Scientist: The target is FliS, a flagellar secretion chaperone from Clostridia: MNTALQQNAYQNSQTAYKQASVETSSPEKLIIMLYSKAILLLHQTEKAFEEKKLEEIHNNLLRVQDIITELDRTLDMENGGEIAQNLRELYRFYYMETIKANVKKDPSFLRPVLDFLEAFRNVWIEAARISRLGAK

The starting binder is a nanobody of 119 residues: EVQLVESGGGLVQAGGSLRLSCAASGFKIIFYPMYWYRQAPGKQRVVVASIDIRGTTKYSNSVKGRFTISRDNAKNTVYLQMNSLKPEDTAVYYCARKEGFLGSGKFHWGQGTQVTVSS

Folding the sequences together gives this model.
Amino acid sequence: MNTALQQNAYQNSQTAYKQASVETSSPEKLIIMLYSKAILLLHQTEKAFEEKKLEEIHNNLLRVQDIITELDRTLDMENGGEIAQNLRELYRFYYMETIKANVKKDPSFLRPVLDFLEAFRNVWIEAARISRLGAK
Amino acid sequence: EVQLVESGGGLVQAGGSLRLSCAASGFKIIFYPMYWYRQAPGKQRVVVASIDIRGTTKYSNSVKGRFTISRDNAKNTVYLQMNSLKPEDTAVYYCARKEGFLGSGKFHWGQGTQVTVSS
Repeated sequence: MNTALQQNAYQNSQTAYKQASVETSSPEKLIIMLYSKAILLLHQTEKAFEEKKLEEIHNNLLRVQDIITELDRTLDMENGGEIAQNLRELYRFYYMETIKANVKKDPSFLRPVLDFLEAFRNVWIEAARISRLGAK
Repeated sequence: EVQLVESGGGLVQAGGSLRLSCAASGFKIIFYPMYWYRQAPGKQRVVVASIDIRGTTKYSNSVKGRFTISRDNAKNTVYLQMNSLKPEDTAVYYCARKEGFLGSGKFHWGQGTQVTVSS
């Protein structure tokens, strides 16, 4: 059970990464999906803080950290220029904010992360819309 | 290469209107707060208006209610609608962007467009 689930989870993660890389001609769809998942987890974590569910807080923030790491790892630093550099800086900053929230058991560190993710998710949605219009 | 090209300046009578445009290239404006600055003769360059990535606008007190900043993300262009123009609005108007998404770092400036308001 656990070995098969670990292999399936690893395979699904590798498949989602590889499938997203292969299946999307627009990397914005992958980014939007990852942002949405992180936002959902952060809202669930805020609720878990209210309910003092410490194990849930810890597990959800680790999953958010994994998502931020995936966003950071998928940046095209060779061709992404200034945008990739700016995003990497923001991802690393907000990654640390999630660590602070978990270590200090203080949900106030999560609000800036949530605000950032919500604002930039909208930016990525607009970018995807513009790309579909042919950008000219 | 980041480029900002302003247009739409000119000579206008007091009380008139002008619409400035800032065509951006080398980056997408949807990722950055965008700014209009102006520099009157013999004075320092000062902020006039800004629009952030959420679309939230801010204005200096001297232009509030008369000027409107807007953007067209698909055309990668920022606008400044200037109504009820006064002689004191005479200046070179610059479109600007900072290096960082959160408004940190150095400015990238356009070349500027002259606005002259006659009495």

Where do they meet?

Colleague: On a helical surface of FliS. The structures and effects we discuss are computed predictions, plausible but unconfirmed by measurement. Numbering runs sequentially along each chain, without an antibody scheme.

The binder's I30 and F31 in CDR1, I53 in CDR2, and F101 and L102 in CDR3 cover a hydrophobic patch that includes target I83, L90, F120 and V123. Around it, binder Y32, R54 and R97 make polar contacts.

Scientist: What happens with F to Y at position 101 of the binder?

Colleague: F101 rests against target I83, N86, L87, L90 and F120. The change is predicted to impair binding severely, leaving no reliable placement for the nanobody. The added hydroxyl may not fit in that mostly nonpolar space.

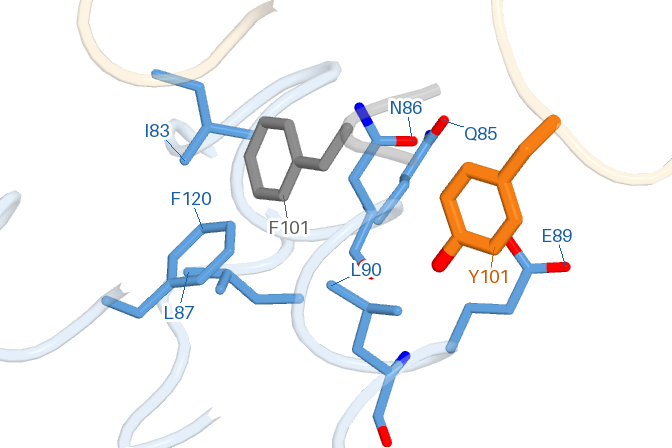
F to Y at position 101 near target I83, N86, L87, L90 and F120, with the old side chain gray, the new one orange and target residues blue. Throughout, dashed lines are the polar contacts of just the one model drawn; the text counts only contacts that most of the models share.

Scientist: And Y to V at position 32?

Colleague: Y32 hydrogen-bonds to target E82 and N86. This variant scores far below the starting design, and its contacts are uncertain. Valine is short and has no hydroxyl, so it probably forfeits both bonds.

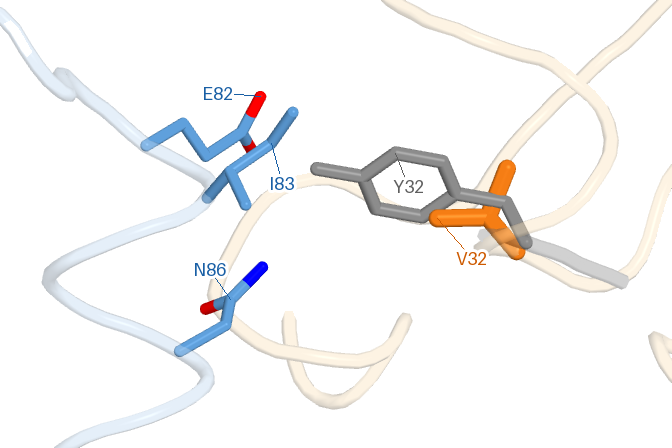
Y to V at position 32, beside target E82, I83 and N86.

Scientist: What about I to L at position 53 with R to Q at position 54?

Colleague: I53 touches target A119, F120 and V123, while R54 lies against A119 and hydrogen-bonds to the backbone of D115. Predicted affinity is much lower, with no dependable arrangement of the complex. Leucine branches differently and glutamine lacks the positive charge, so either could be responsible.

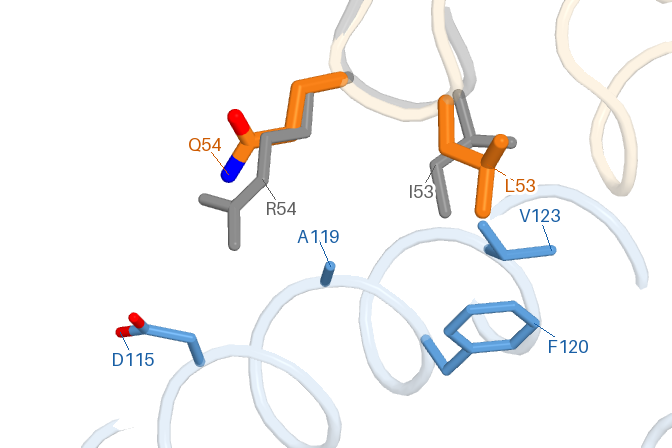
I to L at position 53 and R to Q at position 54, with target D115, A119, F120 and V123.

Scientist: Suppose we combine Y to W at position 32 and R to F at position 97?

Colleague: Both original residues engage target E82: R97 through a salt bridge, and Y32 through a hydrogen bond, with another to N86. The pair is predicted to diminish binding sharply. The new rings cannot be placed with confidence, but they plausibly deprive E82 of suitable polar partners.

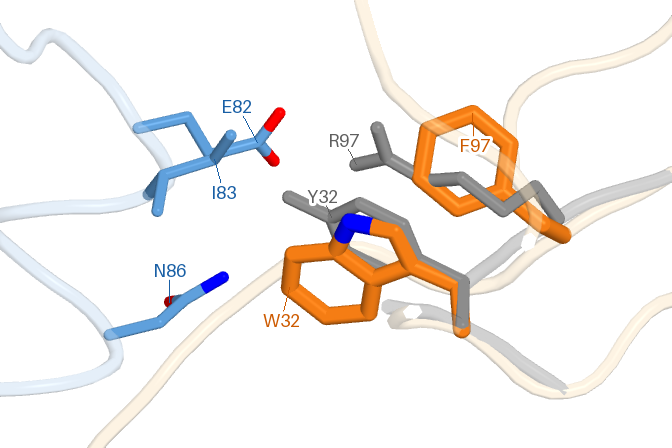
Y to W at position 32 and R to F at position 97, near target E82, I83 and N86.

Scientist: How about F to H at position 101 with G to K at position 103?

Colleague: F101 sits among target I83, N86, L87, L90 and F120, while G103 has no consistent partner. Together the changes are predicted to boost binding greatly, and both carry forward in the best design so far.

H101 touches only N86 and L90, and K103 makes no lasting contact. Binder L102 gains contacts with target E89 and F93, while binder Y32 loses its bond to E82. Perhaps the smaller ring, or the loss of a flexible glycine, lets CDR3 settle differently. The contacts don't readily explain so large a gain, and neither change can take the credit alone.

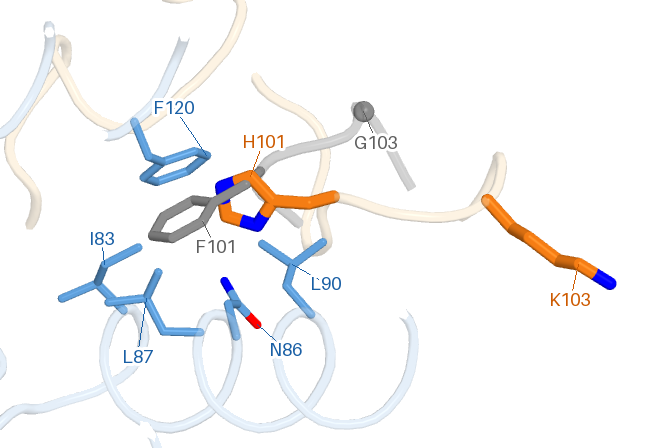
F to H at position 101 and G to K at position 103, with target I83, N86, L87, L90 and F120.

Scientist: From there, what does I to Y at position 53 do?

Colleague: I53 nestles against target A119, F120 and V123. The variant scores far below the best design so far and has no convincing bound position. Tyrosine is probably too bulky this close to the helix.

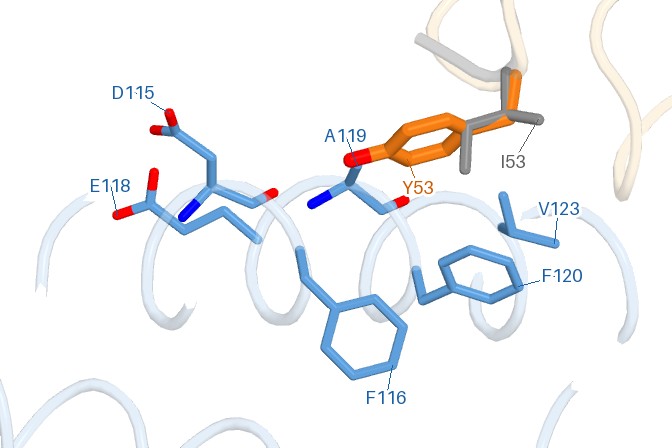
I to Y at position 53, facing target A119, F120 and V123.

Scientist: And R to P at position 54 with H to F at position 101?

Colleague: R54 contacts target D115 and A119, and H101 contacts N86 and L90. Predicted affinity is far lower, and the interface is unresolved. Proline removes arginine's reach and may distort CDR2, though the returning phenylalanine could also contribute.

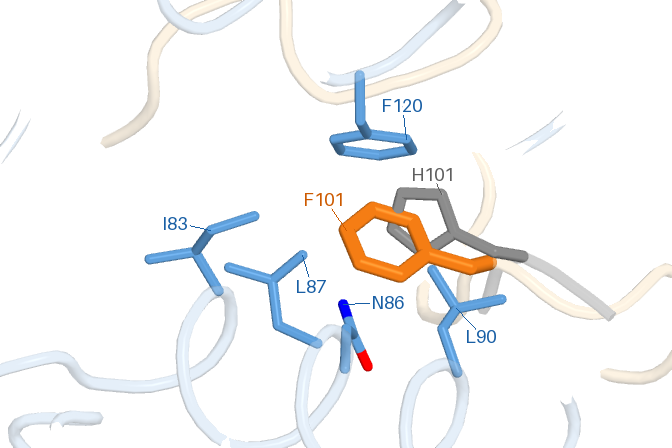
H to F at position 101, among target I83, N86, L87, L90 and F120.

Scientist: What if K to I at position 28 accompanies H to F at position 101?

Colleague: K28 only grazes target T15, while H101 leans on N86 and L90. This combination is predicted to impair binding heavily, with no trustworthy geometry to inspect. That fits a preference for histidine in this version of CDR3, but the isoleucine may carry its own cost.

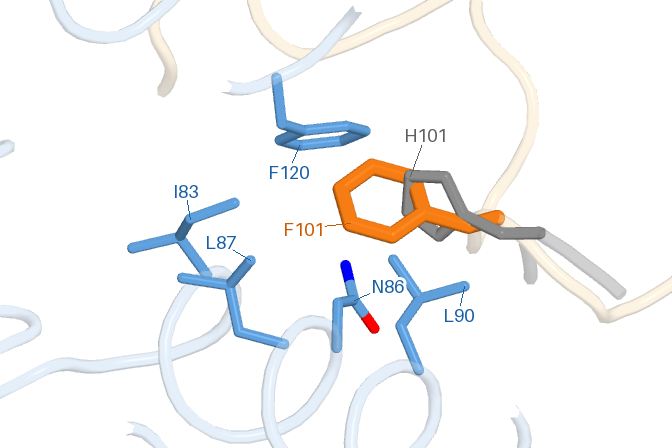
H to F at position 101, shown with target I83, N86, L87, L90 and F120.

Scientist: What about K to T at position 28?

Colleague: Again, the lysine offers only its faint contact with target T15. This change is predicted to improve binding, so T28 joins H101 and K103 in the best design so far. T28 rests against target Y10, and binder I30 gains a contact with target E126. A compact side chain may let CDR1 sit more snugly here.

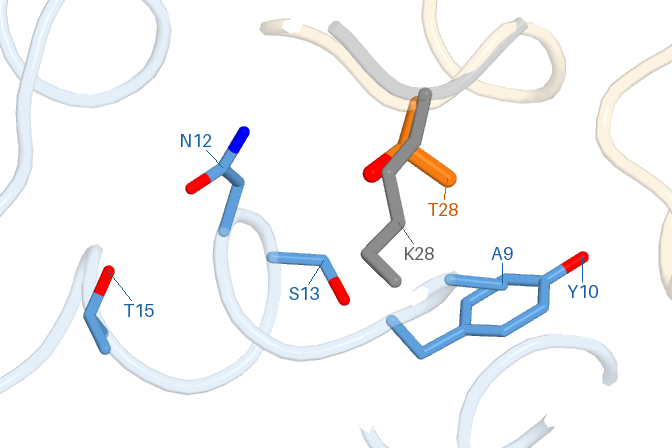
K to T at position 28, near target A9, Y10, N12, S13 and T15.

Scientist: And I to R at position 30?

Colleague: I30 now touches target Y10, V123, E126 and A127. Predicted affinity is much lower, and no clear binding mode emerges. Although E126 offers an opposite charge, the spot is largely nonpolar and probably accommodates a long, charged side chain poorly.

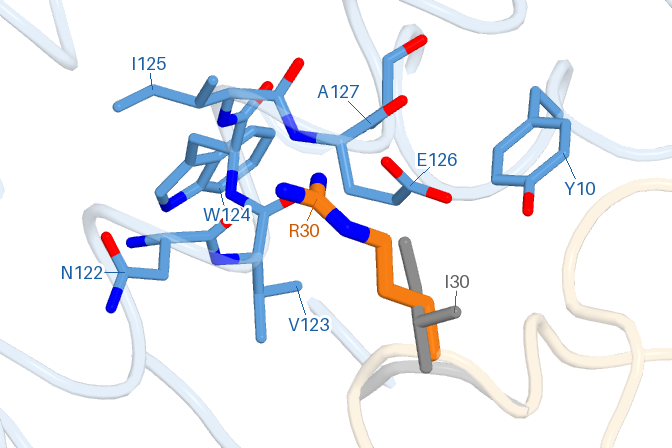
I to R at position 30, beside target Y10, V123, E126 and A127.

Scientist: How does R to Y at position 54 fare?

Colleague: In the best design so far, R54 forms a salt bridge with target D115, besides bonding to its backbone and touching A119. The variant scores far below that design. Y54 keeps the backbone bond and lies against D115 and A119, but the salt bridge disappears, and binder I53 loses contact with target V123. Ring packing apparently cannot replace the charge pairing, and the ring may also shift its neighbor.

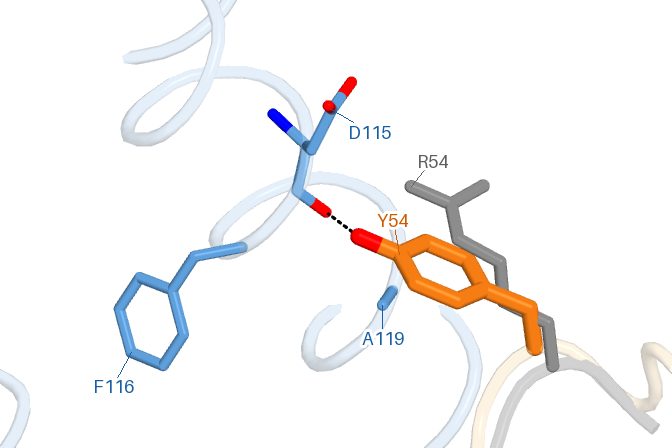
R to Y at position 54, with target D115, F116 and A119.

Scientist: And R to E at position 54?

Colleague: That replaces the same arginine, paired with target D115 and resting on A119. It is predicted to diminish binding greatly. E54 retains only the A119 contact, and its negative charge probably repels D115. Together with the tyrosine variant, this suggests that positive charge matters here.

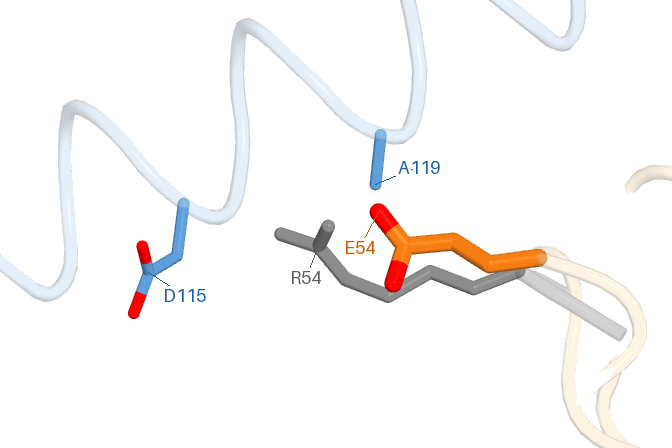
R to E at position 54, next to target D115 and A119.

Scientist: What about I to V at position 30 with H to F at position 101?

Colleague: I30 meets target Y10, V123, E126 and A127, and H101 meets N86 and L90. The variant scores far below the best design so far, with its placement in doubt. Valine may be too short to fill isoleucine's space, but that effect can't be separated from the change in CDR3.

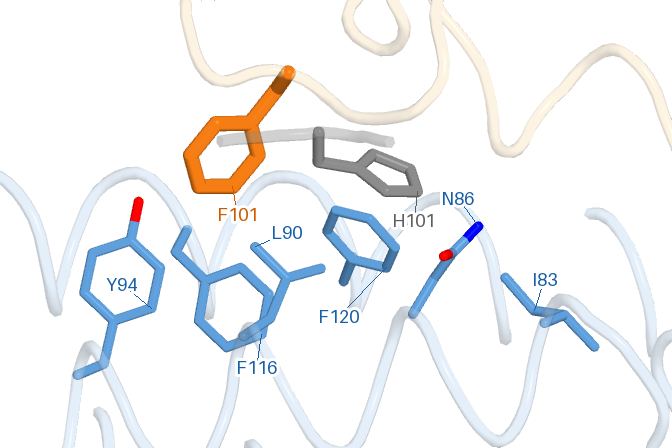
H to F at position 101, near target I83, N86, L90, Y94, F116 and F120.

Scientist: And F to S at position 27 with I to V at position 30?

Colleague: F27 has no persistent target contact, whereas I30 spans from target Y10 to the helix carrying V123. Predicted affinity is far lower, and the new contacts can't be assigned. Valine may loosen the packing, or serine may remove internal support for CDR1, since a residue can shape a loop without touching the target.

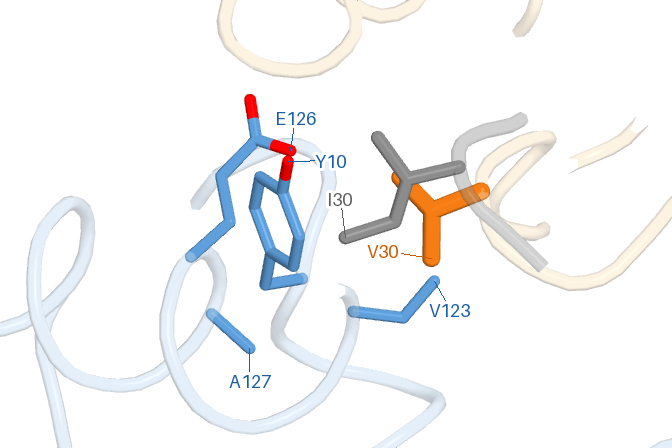
I to V at position 30, with target Y10, V123, E126 and A127.

Scientist: What happens with R to I at position 54 and E to H at position 99?

Colleague: R54 engages target D115 and A119, while E99 just brushes E82 and N86. The changes are predicted to impair binding severely, leaving no credible model of the interface. Isoleucine cannot form the salt bridge, which is a likely cause, though the histidine's share is unknown.

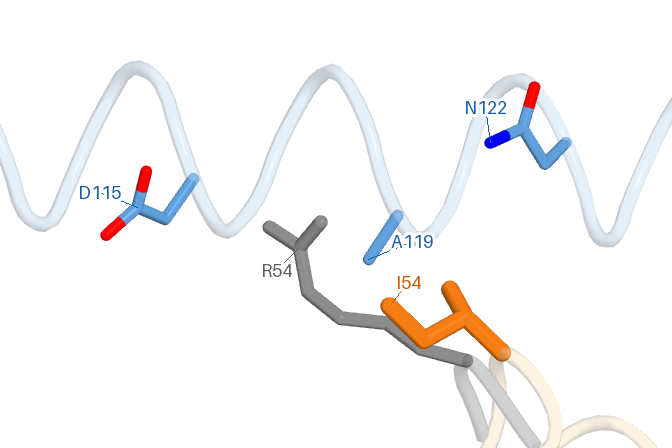
R to I at position 54, beside target D115, A119 and N122.

Scientist: Which design is best overall?

Colleague: The one with K to T at position 28, F to H at position 101 and G to K at position 103. It scores far above the start, and its interface is predicted with moderate confidence.

Its sequence is: EVQLVESGGGLVQAGGSLRLSCAASGFTIIFYPMYWYRQAPGKQRVVVASIDIRGTTKYSNSVKGRFTISRDNAKNTVYLQMNSLKPEDTAVYYCARKEGHLKSGKFHWGQGTQVTVSS

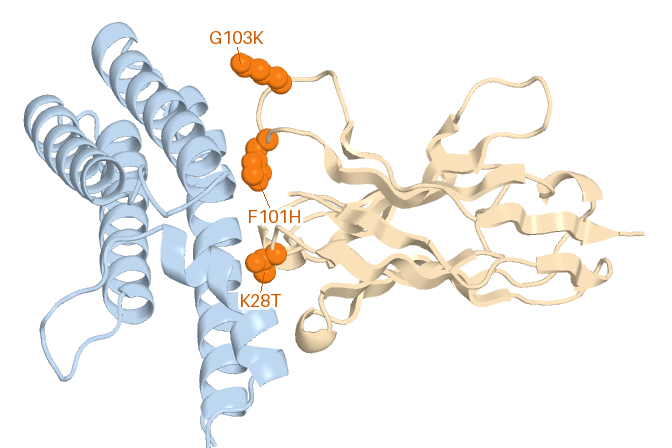
The final complex, with the target pale blue, the binder pale orange and the side chains that differ from the start as orange spheres.

Scientist: So what does this target want from a binder?

Colleague: The predictions favor a closely fitted hydrophobic center. Binder I30 and I53 supply branched side chains around target V123, while the ring of binder F31, which no variant alters, contacts target I83, F120 and W124.

At the edges, they favor complementary polar groups: binder R54 pairs with target D115, binder R97 with E82, and binder Y32 bonds to N86. Single changes support R54 and Y32, while the case for R97 is less direct. They also favor a compact threonine at binder position 28 against target Y10, and H101 together with K103 in CDR3, where L102 lies on target L90 and F93.

They argue against tyrosine at binder positions 53 or 101, arginine at 30, valine at 32, and removing or reversing the positive charge at 54.